Side-chain replacements in a helical minibinder against ZapA

A tyrosine on a long target helix stands out in this binding site, offering both an aromatic ring for packing and a hydroxyl for hydrogen bonding. The target is the cell division protein ZapA from Acidobacteriota, and the binder is an 87-residue minibinder. All structures and binding outcomes here are computational predictions, and none comes from an assay.

Target sequence: MAAMPNQSIKVVIYNQTYTLRSDHDPAYIQELAAYVDERMNEIASGSMTVDSLRVAILAGIQIADELHQSRRELKDTEQEVAERSTKYAELLDQFLRAEMNGDGV

Starting binder sequence: SELDEIRRDNRGHMRLLERTIEDAQEALEAGRPVSRADRRYLRGVVARAREQLAVARRNEEMIDIIRRFRRRKARRRRRRPGRRRRR

The two are predicted to dock like this:
């Protein structure tokens, strides 16, 4: 999504309306707000009387955990691919050397 | 054959690397990372994936080279199977 001029965007999070100033696409900001709202409502559904600040903090921790999990998955994928690509490069070098050295006659 | 198997796996890895680059670049363009550390991390992912793609592309070229050598040798053997021995 491309950056836009700063503008005011209304969002509803946990039954409260906020006006955010952002240079992001308004649709993207609405998506983020909906995601936070969903996390907060899930946490609140486990207890009837949880302070809204505490719910927001717990949602923040959950989102940070999701971010860390996504980073770990990307790192594991990178490492797995690098190991396999390098292994193939070594094998192919061995095959080429055999073709050039052993069967030229 | 072993070269067919290596090519299949190598091409699968190339597709994964290309998808990883696309996803990381989309996240950077959308402004999803909120911190300089997160943006630096994603840029690192792109850079490393591009390096790995270069290795994978070289593997494709090497497979083609090896196959050309093998086909050339096979044609020479079929053309003159008994020429080395006169009798």
């Amino acid at each position: 999504m491309a950056a836009m001029p700063n503008q005011s965007i209304k969002v509803v999070i946990y039954n409260q309306t906020y006006t955010l100033r952002s240079d992001h696409d308004p649709a993207y900001i609405q998506e983020l707000a909906a995601y936070v709202d969903e996390r907060m409502n899930e946490i609140a559904s486990g207890s009837m009387t949880v302070d809204s600040l505490r719910v927001a903090i717990l949602a923040g921790i959950q989102i940070a955990d999701e971010l860390h999990q996504s980073r770990r998955e990307l790192k594991d994928t990178e490492q797995e691919v690098a190991e396999r690509s390098t292994k193939y490069a070594e094998l192919l070098d061995q095959f080429l050397r055999a073709e050039m050295n052993g069967d030229g006659v | 054959s072993e070269l067919d198997e290596i090519r299949r796996d190598n091409r699968g890895h190339m597709r994964l690397l290309e998808r990883t680059i696309e996803d990381a670049q989309e996240a950077l363009e959308a402004g999803r990372p909120v911190s300089r550390a997160d943006r630096r991390y994603l840029r690192g992912v792109v850079a490393r994936a591009r390096e790995q793609l270069a290795v994978a592309r070289r593997n494709e070229e090497m497979i083609d080279i090896i196959r050309r050598f093998r086909r050339r040798k096979a044609r020479r053997r079929r053309r003159r199977p008994g020429r080395r021995r006169r009798r």

That tyrosine, Tyr88, lies on a stretch of the target running from Arg71 to Asp103, where leucines alternate with charged residues. Both binder helices lie against this stretch, while the loop joining them approaches target Tyr28. Each mutant is built on the running best and compared with it, beginning with the starting design.

With R32F in the loop and F69L in the second helix installed, the first mutant is predicted to be an equivalent binder. Phe32 packs on target Leu32, whereas the arginine lay against Tyr28. The smaller Leu69 only grazes target Leu96, giving up the phenylalanine's packing on Leu96, Glu99 and Met100. The effects may cancel or may both be small, and neither replacement is kept.

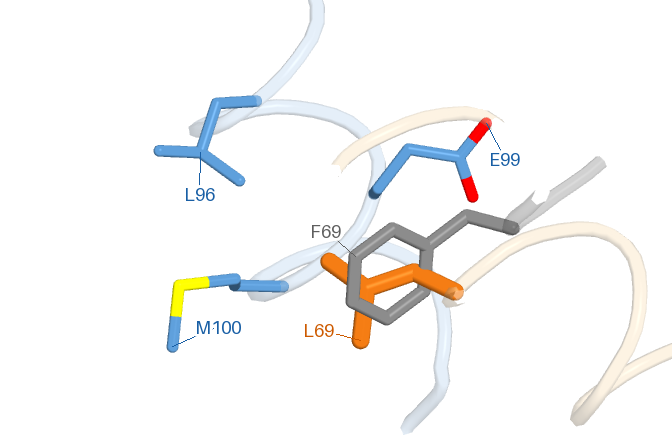
F69L beside target Leu96, Glu99 and Met100, with the old side chain gray, the new one orange and target residues blue. Only one of the repeated predictions is pictured each time, with dashes for its possible hydrogen bonds; the text follows the consensus of the predictions, so the two can differ.

Following N59Y in the second helix, the complex shows impaired predicted binding. Asn59 hydrogen-bonds to the backbone of target Ser85 and fits among Tyr88, Ala89 and Leu92. The mutant cannot be placed reliably on the target, which suggests that a bulky ring does not suit this snug position. Asparagine stays.

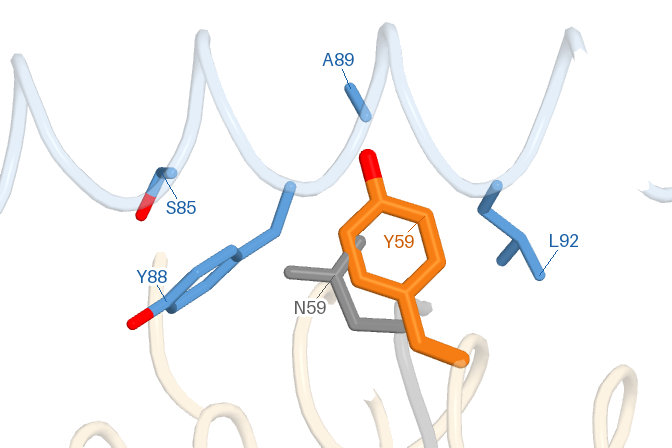
N59Y with target Ser85, Tyr88, Ala89 and Leu92.

With A30R in the loop, the binder is expected to hold the target far more firmly. Ala30 has no stable contact, while the longer arginine brushes target Asp25 and Tyr28. Elsewhere, binder Asp9 gains a salt bridge to target Arg84 and binder Val45 packs on Leu74, although binder Arg48 and Asn59 lose their packing on Glu78 and Tyr88, respectively. Such light local contact hardly explains so large a gain, which may reflect a shift across the interface. This mutant becomes the running best.

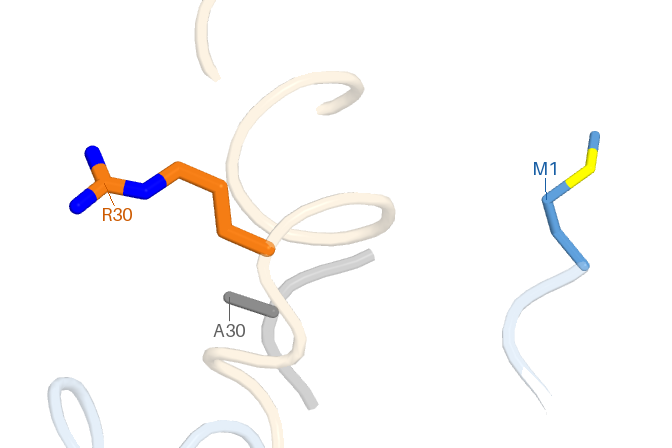
A30R with target Met1.

The E2D variant, altered at the start of the first helix, looks in the predictions like a far worse binder than the running best. The shorter aspartate still packs on target Phe95, so the local contact does not explain the drop. Farther away, the salt bridge from binder Asp9 to target Arg84 disappears, and binder Tyr41 moves from target Arg71 to Leu74, which Val45 releases. Binder Asn59 regains Tyr88. Glu2 is retained.

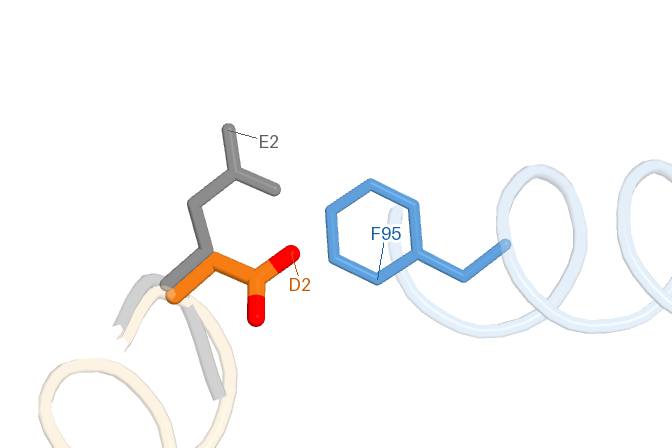
E2D with target Phe95, the old binder overlaid on the new pose.

Carrying V45I in the second helix, the binder is predicted to attach far less firmly. Valine packs on target Leu74, whereas isoleucine leaves it and only skims Glu78, and binder Asn59 regains target Tyr88. Leaving the leucine without a hydrophobic partner may contribute, but the contacts do not account for the size of the loss. The replacement is dropped.

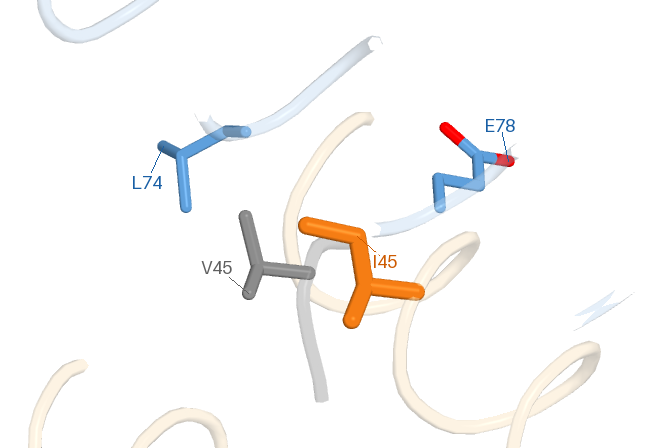
V45I with target Leu74 and Glu78.

With K73I installed late in the second helix, the design is computed to be an inferior binder. Lys73 forms a salt bridge with target Glu99, while the uncharged isoleucine finds no lasting partner. Binder Phe69 also comes away from target Leu96, so the cost may reflect a wider loosening of this end of the helix. Lysine remains.

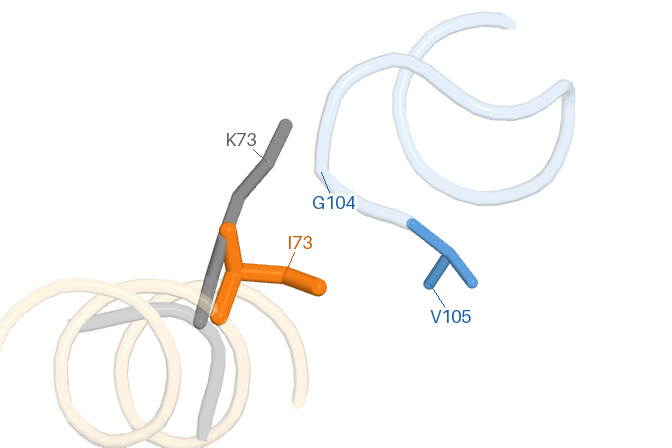
K73I with target Gly104 and Val105, the old binder overlaid on the new pose.

Following I6V in the first helix and R32Q in the loop, modelled binding is severely impaired. Ile6 spans target Tyr88 and Leu92, but the shorter valine reaches only Leu92. Residue 32 exchanges a faint contact with target Tyr28 for one with His24. Binder Asp9 loses its bonds to target Arg84 and Tyr88, and binder Tyr41 leaves Arg71. New contacts from binder Asn10 to Tyr88, and from binder His13 to Val81 and Ser85, apparently fail to compensate. Neither replacement is kept.

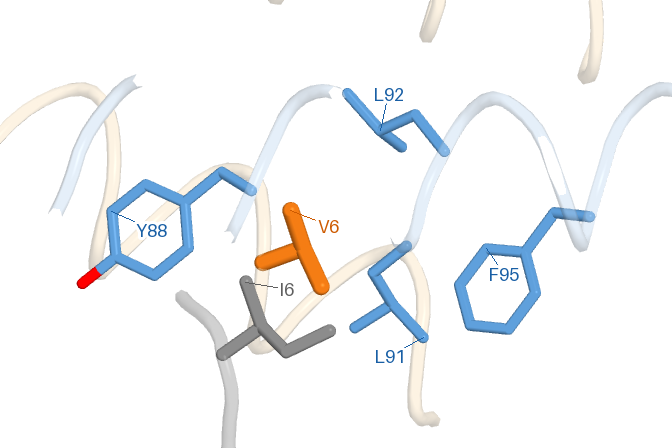
I6V with target Tyr88, Leu91, Leu92 and Phe95.

With V45A, the binder is expected to hold the target about as firmly. Like isoleucine, alanine gives up target Leu74 and makes only marginal contact with Glu78. Here, however, binder Tyr41 takes over the packing on Leu74, which may be why the smaller side chain is tolerated. Valine stays.

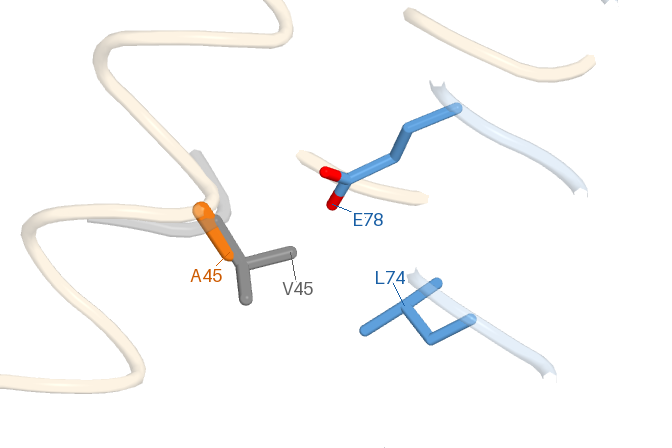
V45A with target Leu74 and Glu78.

The L16P variant is predicted to be neither a better nor a worse binder than the running best. Leu16, in the first helix, only brushes target Thr77 and Val81, and proline makes no consistent contact. Binder Leu17 loses Val81, while binder His13 gains a hydrogen bond to target Arg84. Proline usually disrupts helices, so this tolerance deserves caution. It is not carried forward.

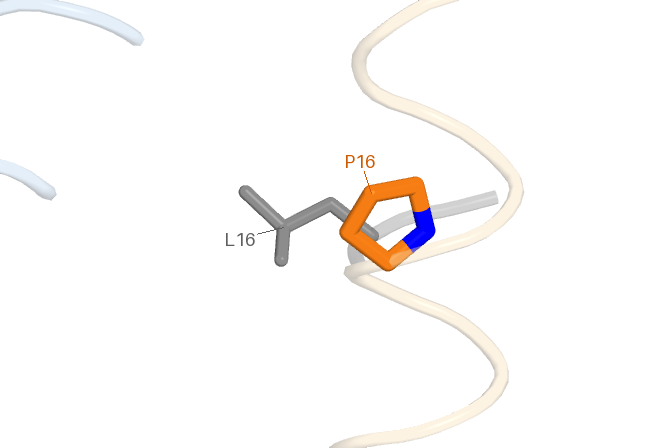
L16P with the old binder overlaid on the new pose and no target residue near enough to draw.

Carrying N59D and I65L, both in the second helix, the binder is predicted to attach far less firmly. No dependable pose emerges to compare with Asn59's contacts or Ile65's light touch on target Leu96. Aspartate matches asparagine in size but cannot donate a side-chain hydrogen bond to the Ser85 backbone, and it would put a charge beside target Ala89 and Leu92. That makes N59D the likelier cause, although the pair does not isolate it. Both are set aside.

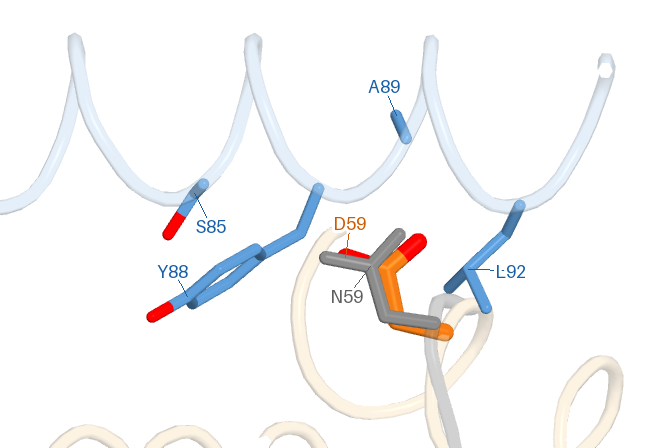
N59D with target Ser85, Tyr88, Ala89 and Leu92, the mutant overlaid on the earlier design's pose.

With R32Q installed alone, the design is modelled as an equivalent binder. Where arginine grazes target Tyr28, Gln32 packs on His24 and hydrogen-bonds to it through the backbone. This neutral result suggests that the earlier double mutant suffered from I6V, alone or in combination. The running best is unchanged.

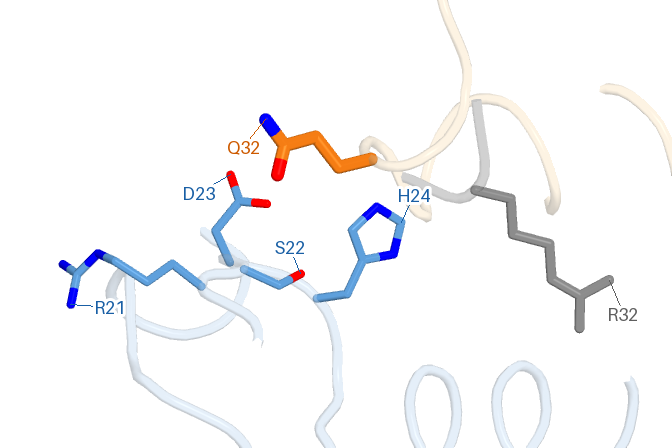
R32Q with target Arg21, Ser22, Asp23 and His24, the old binder overlaid on the new pose.

Following V45R, the complex shows essentially unchanged predicted binding. The arginine's long aliphatic stem preserves the packing on target Leu74, and its charged tip adds a salt bridge to Glu78. Binder Arg48 already pairs with that glutamate, which may limit the value of another partner. Valine again stays.

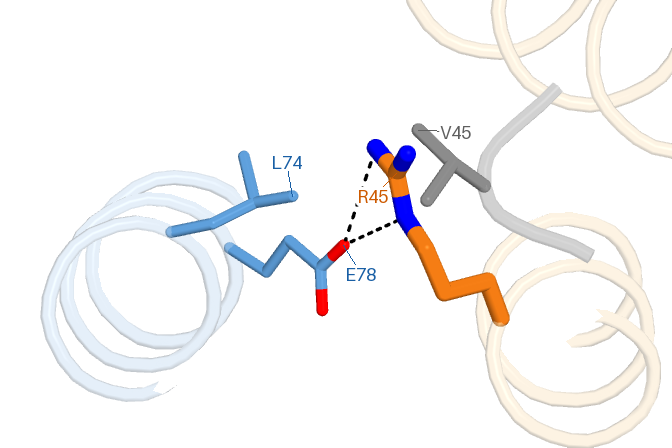
V45R with target Leu74 and Glu78.

With R32F alone, the binder is predicted to hold the target more firmly. In place of arginine's slight contact with target Tyr28, Phe32 packs on His24, Ile29 and Leu32 and makes a backbone hydrogen bond to His24. Glutamine makes such a bond without benefit, so the ring's reach to the hydrophobic residues probably supplies the gain. F69L may have masked this in the first mutant, though that design also lacked Arg30. R32F joins the running best.

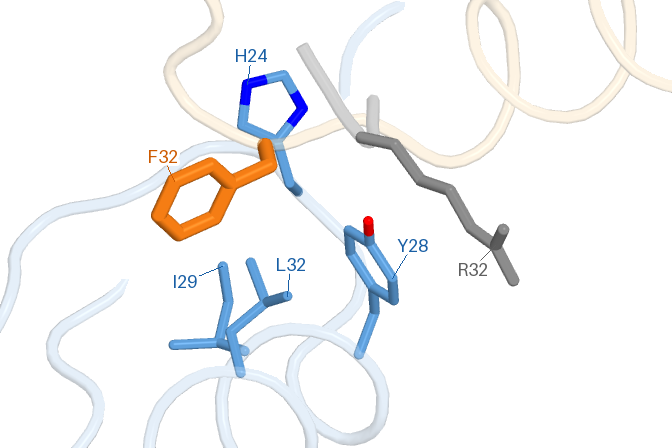
R32F with target His24, Tyr28, Ile29 and Leu32, the old binder overlaid on the new pose.

The variant with H13I in the first helix and I65L in the second looks, by computation, like a better binder than the running best. His13 packs on target Val81 and Arg84, and isoleucine keeps only Arg84. Leu65, branching farther from the backbone, packs on target Leu96, which isoleucine merely brushed. Binder Asn59 regains Tyr88 and binder Met62 reaches Asp93, while Phe32 loses its packing on His24. The credit cannot be divided, but the result further implicates N59D in the earlier pairing with I65L. Both replacements are carried forward.

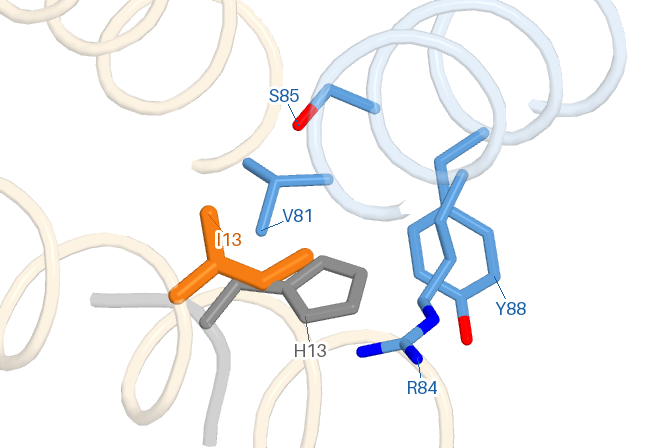
H13I with target Val81, Arg84, Ser85 and Tyr88.

Carrying I66T in the second helix, the binder is expected to attach with about equal firmness. Ile66 packs on target Leu92, Phe95 and Leu96, while the smaller, polar threonine only skims these and Glu99. Binder Phe32 recovers target His24. Neighboring side chains may cover the hydrophobic patch well enough to absorb the loss. Isoleucine is retained.

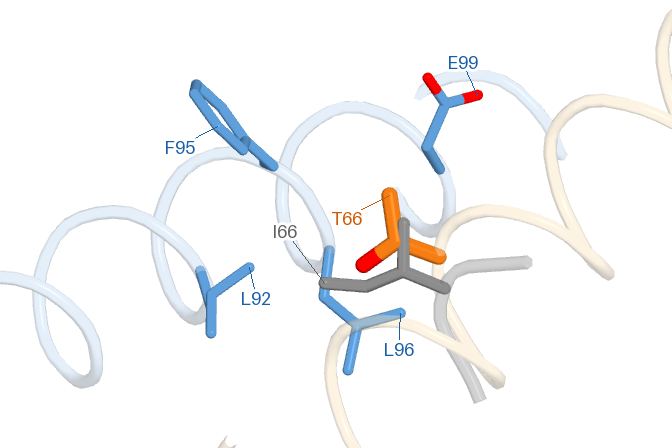
I66T with target Leu92, Phe95, Leu96 and Glu99.

With K73L installed, the design is predicted to be an equivalent binder. Lysine lies against target Glu99, Gly102 and Asp103 and pairs with Glu99, whereas leucine scarcely reaches Glu99. Binder Met62 also loses target Asp93. The salt bridge therefore appears dispensable here. The contrast with K73I may reflect leucine's greater helix propensity or the changed running best. Lysine stays.

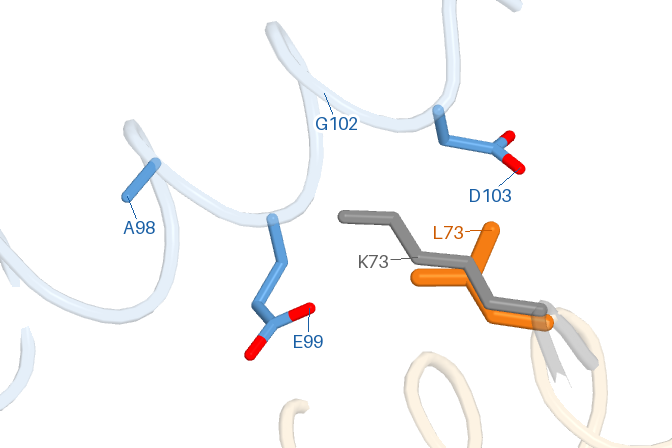
K73L with target Ala98, Glu99, Gly102 and Asp103.

Following M62K in the second helix, computed binding is about unchanged. Methionine packs on target Leu92 and Asp93. Lysine lays its stem against Leu92 and Leu96 and forms a salt bridge with Asp93, so either flexible side chain seems to suit this boundary between nonpolar and acidic surface. The replacement is not adopted.

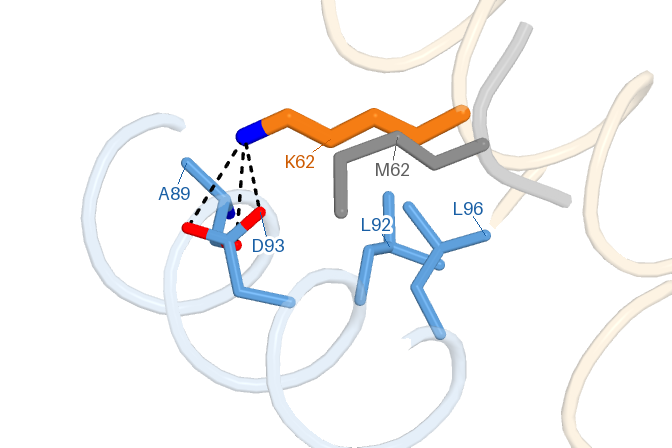
M62K with target Ala89, Leu92, Asp93 and Leu96.

With V55F and I66T together in the second helix, the binder is modelled as holding the target about as firmly. Phe55 extends valine's contact with target Ser85 to Thr86 and Ala89, while Thr66 again loosens the packing around Leu92, Phe95 and Leu96. Binder Gln52 trades Ala82 for a hydrogen bond to the Glu78 backbone, and binder Asn59 loses Tyr88. Since I66T alone is neutral, the ring appears to add little. Neither is kept.

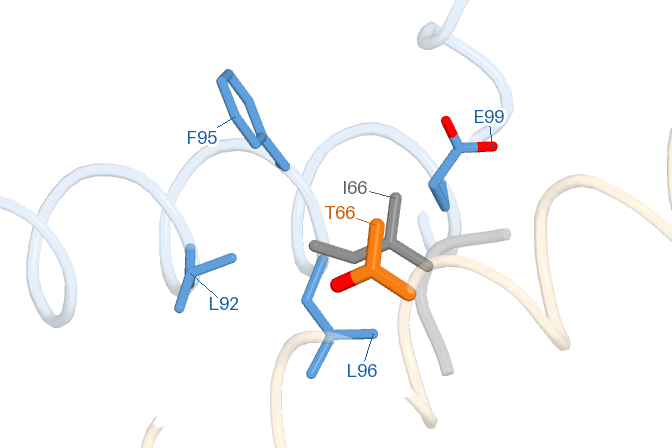
I66T with target Leu92, Phe95, Leu96 and Glu99.

The R72E variant is predicted to bind neither better nor worse than the running best. At this second-helix position, neither arginine nor glutamate keeps contact with the target, which probably explains why reversing the charge has little effect. Arginine remains.

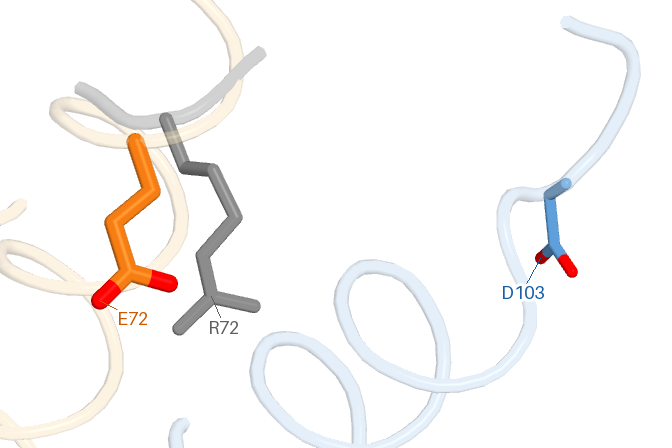
R72E with target Asp103.

The best design overall carries H13I, A30R, R32F and I65L. It is predicted to bind far better than the starting design, and its interface is modelled with confidence.

Final binder sequence: SELDEIRRDNRGIMRLLERTIEDAQEALERGFPVSRADRRYLRGVVARAREQLAVARRNEEMIDLIRRFRRRKARRRRRRPGRRRRR

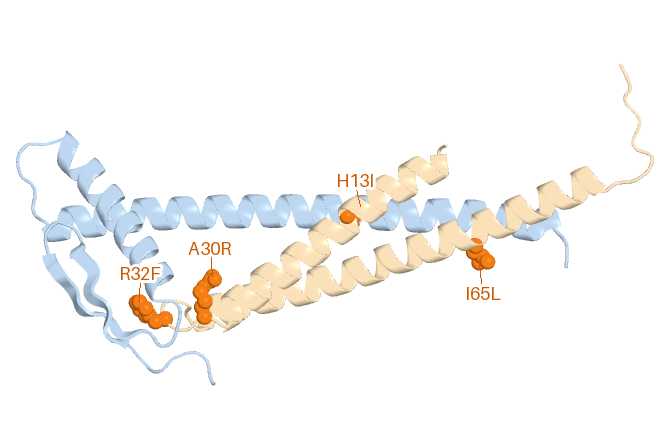
The final complex, with the target pale blue, the binder pale orange and side chains that differ from the start as orange spheres.

Against this target, the predictions favor a binder that surrounds Tyr88 and Leu92. Binder Ile6 packs on both, Asp9 bonds to Tyr88 and Arg84, and Asn59 supplies a small, neutral amide to the Ser85 backbone. Nonpolar side chains at binder positions 62, 63, 65, 66 and 69 cover the Leu92 to Leu96 patch, with latitude for lysine at 62 or threonine at 66. Leu65 is favored together with Ile13. Target Leu74 appears to need a packing partner, while basic binder residues complement Glu78, Glu99 and Asp103, although added salt bridges bring no predicted gain at 45 or 62.

In the binder loop, the predictions favor arginine at 30 and phenylalanine at 32. The final model places Arg30 on target Tyr28 and binder Pro33, rather than Phe32, on target Leu32, so the exact loop contacts are uncertain. The predictions disfavor tyrosine at 59, aspartate at 2, isoleucine at 45 or 73 and, judging from paired replacements, aspartate at 59 and valine at 6. Several of these are chemically conservative, so similarity alone is a poor guide to what this site is expected to accept.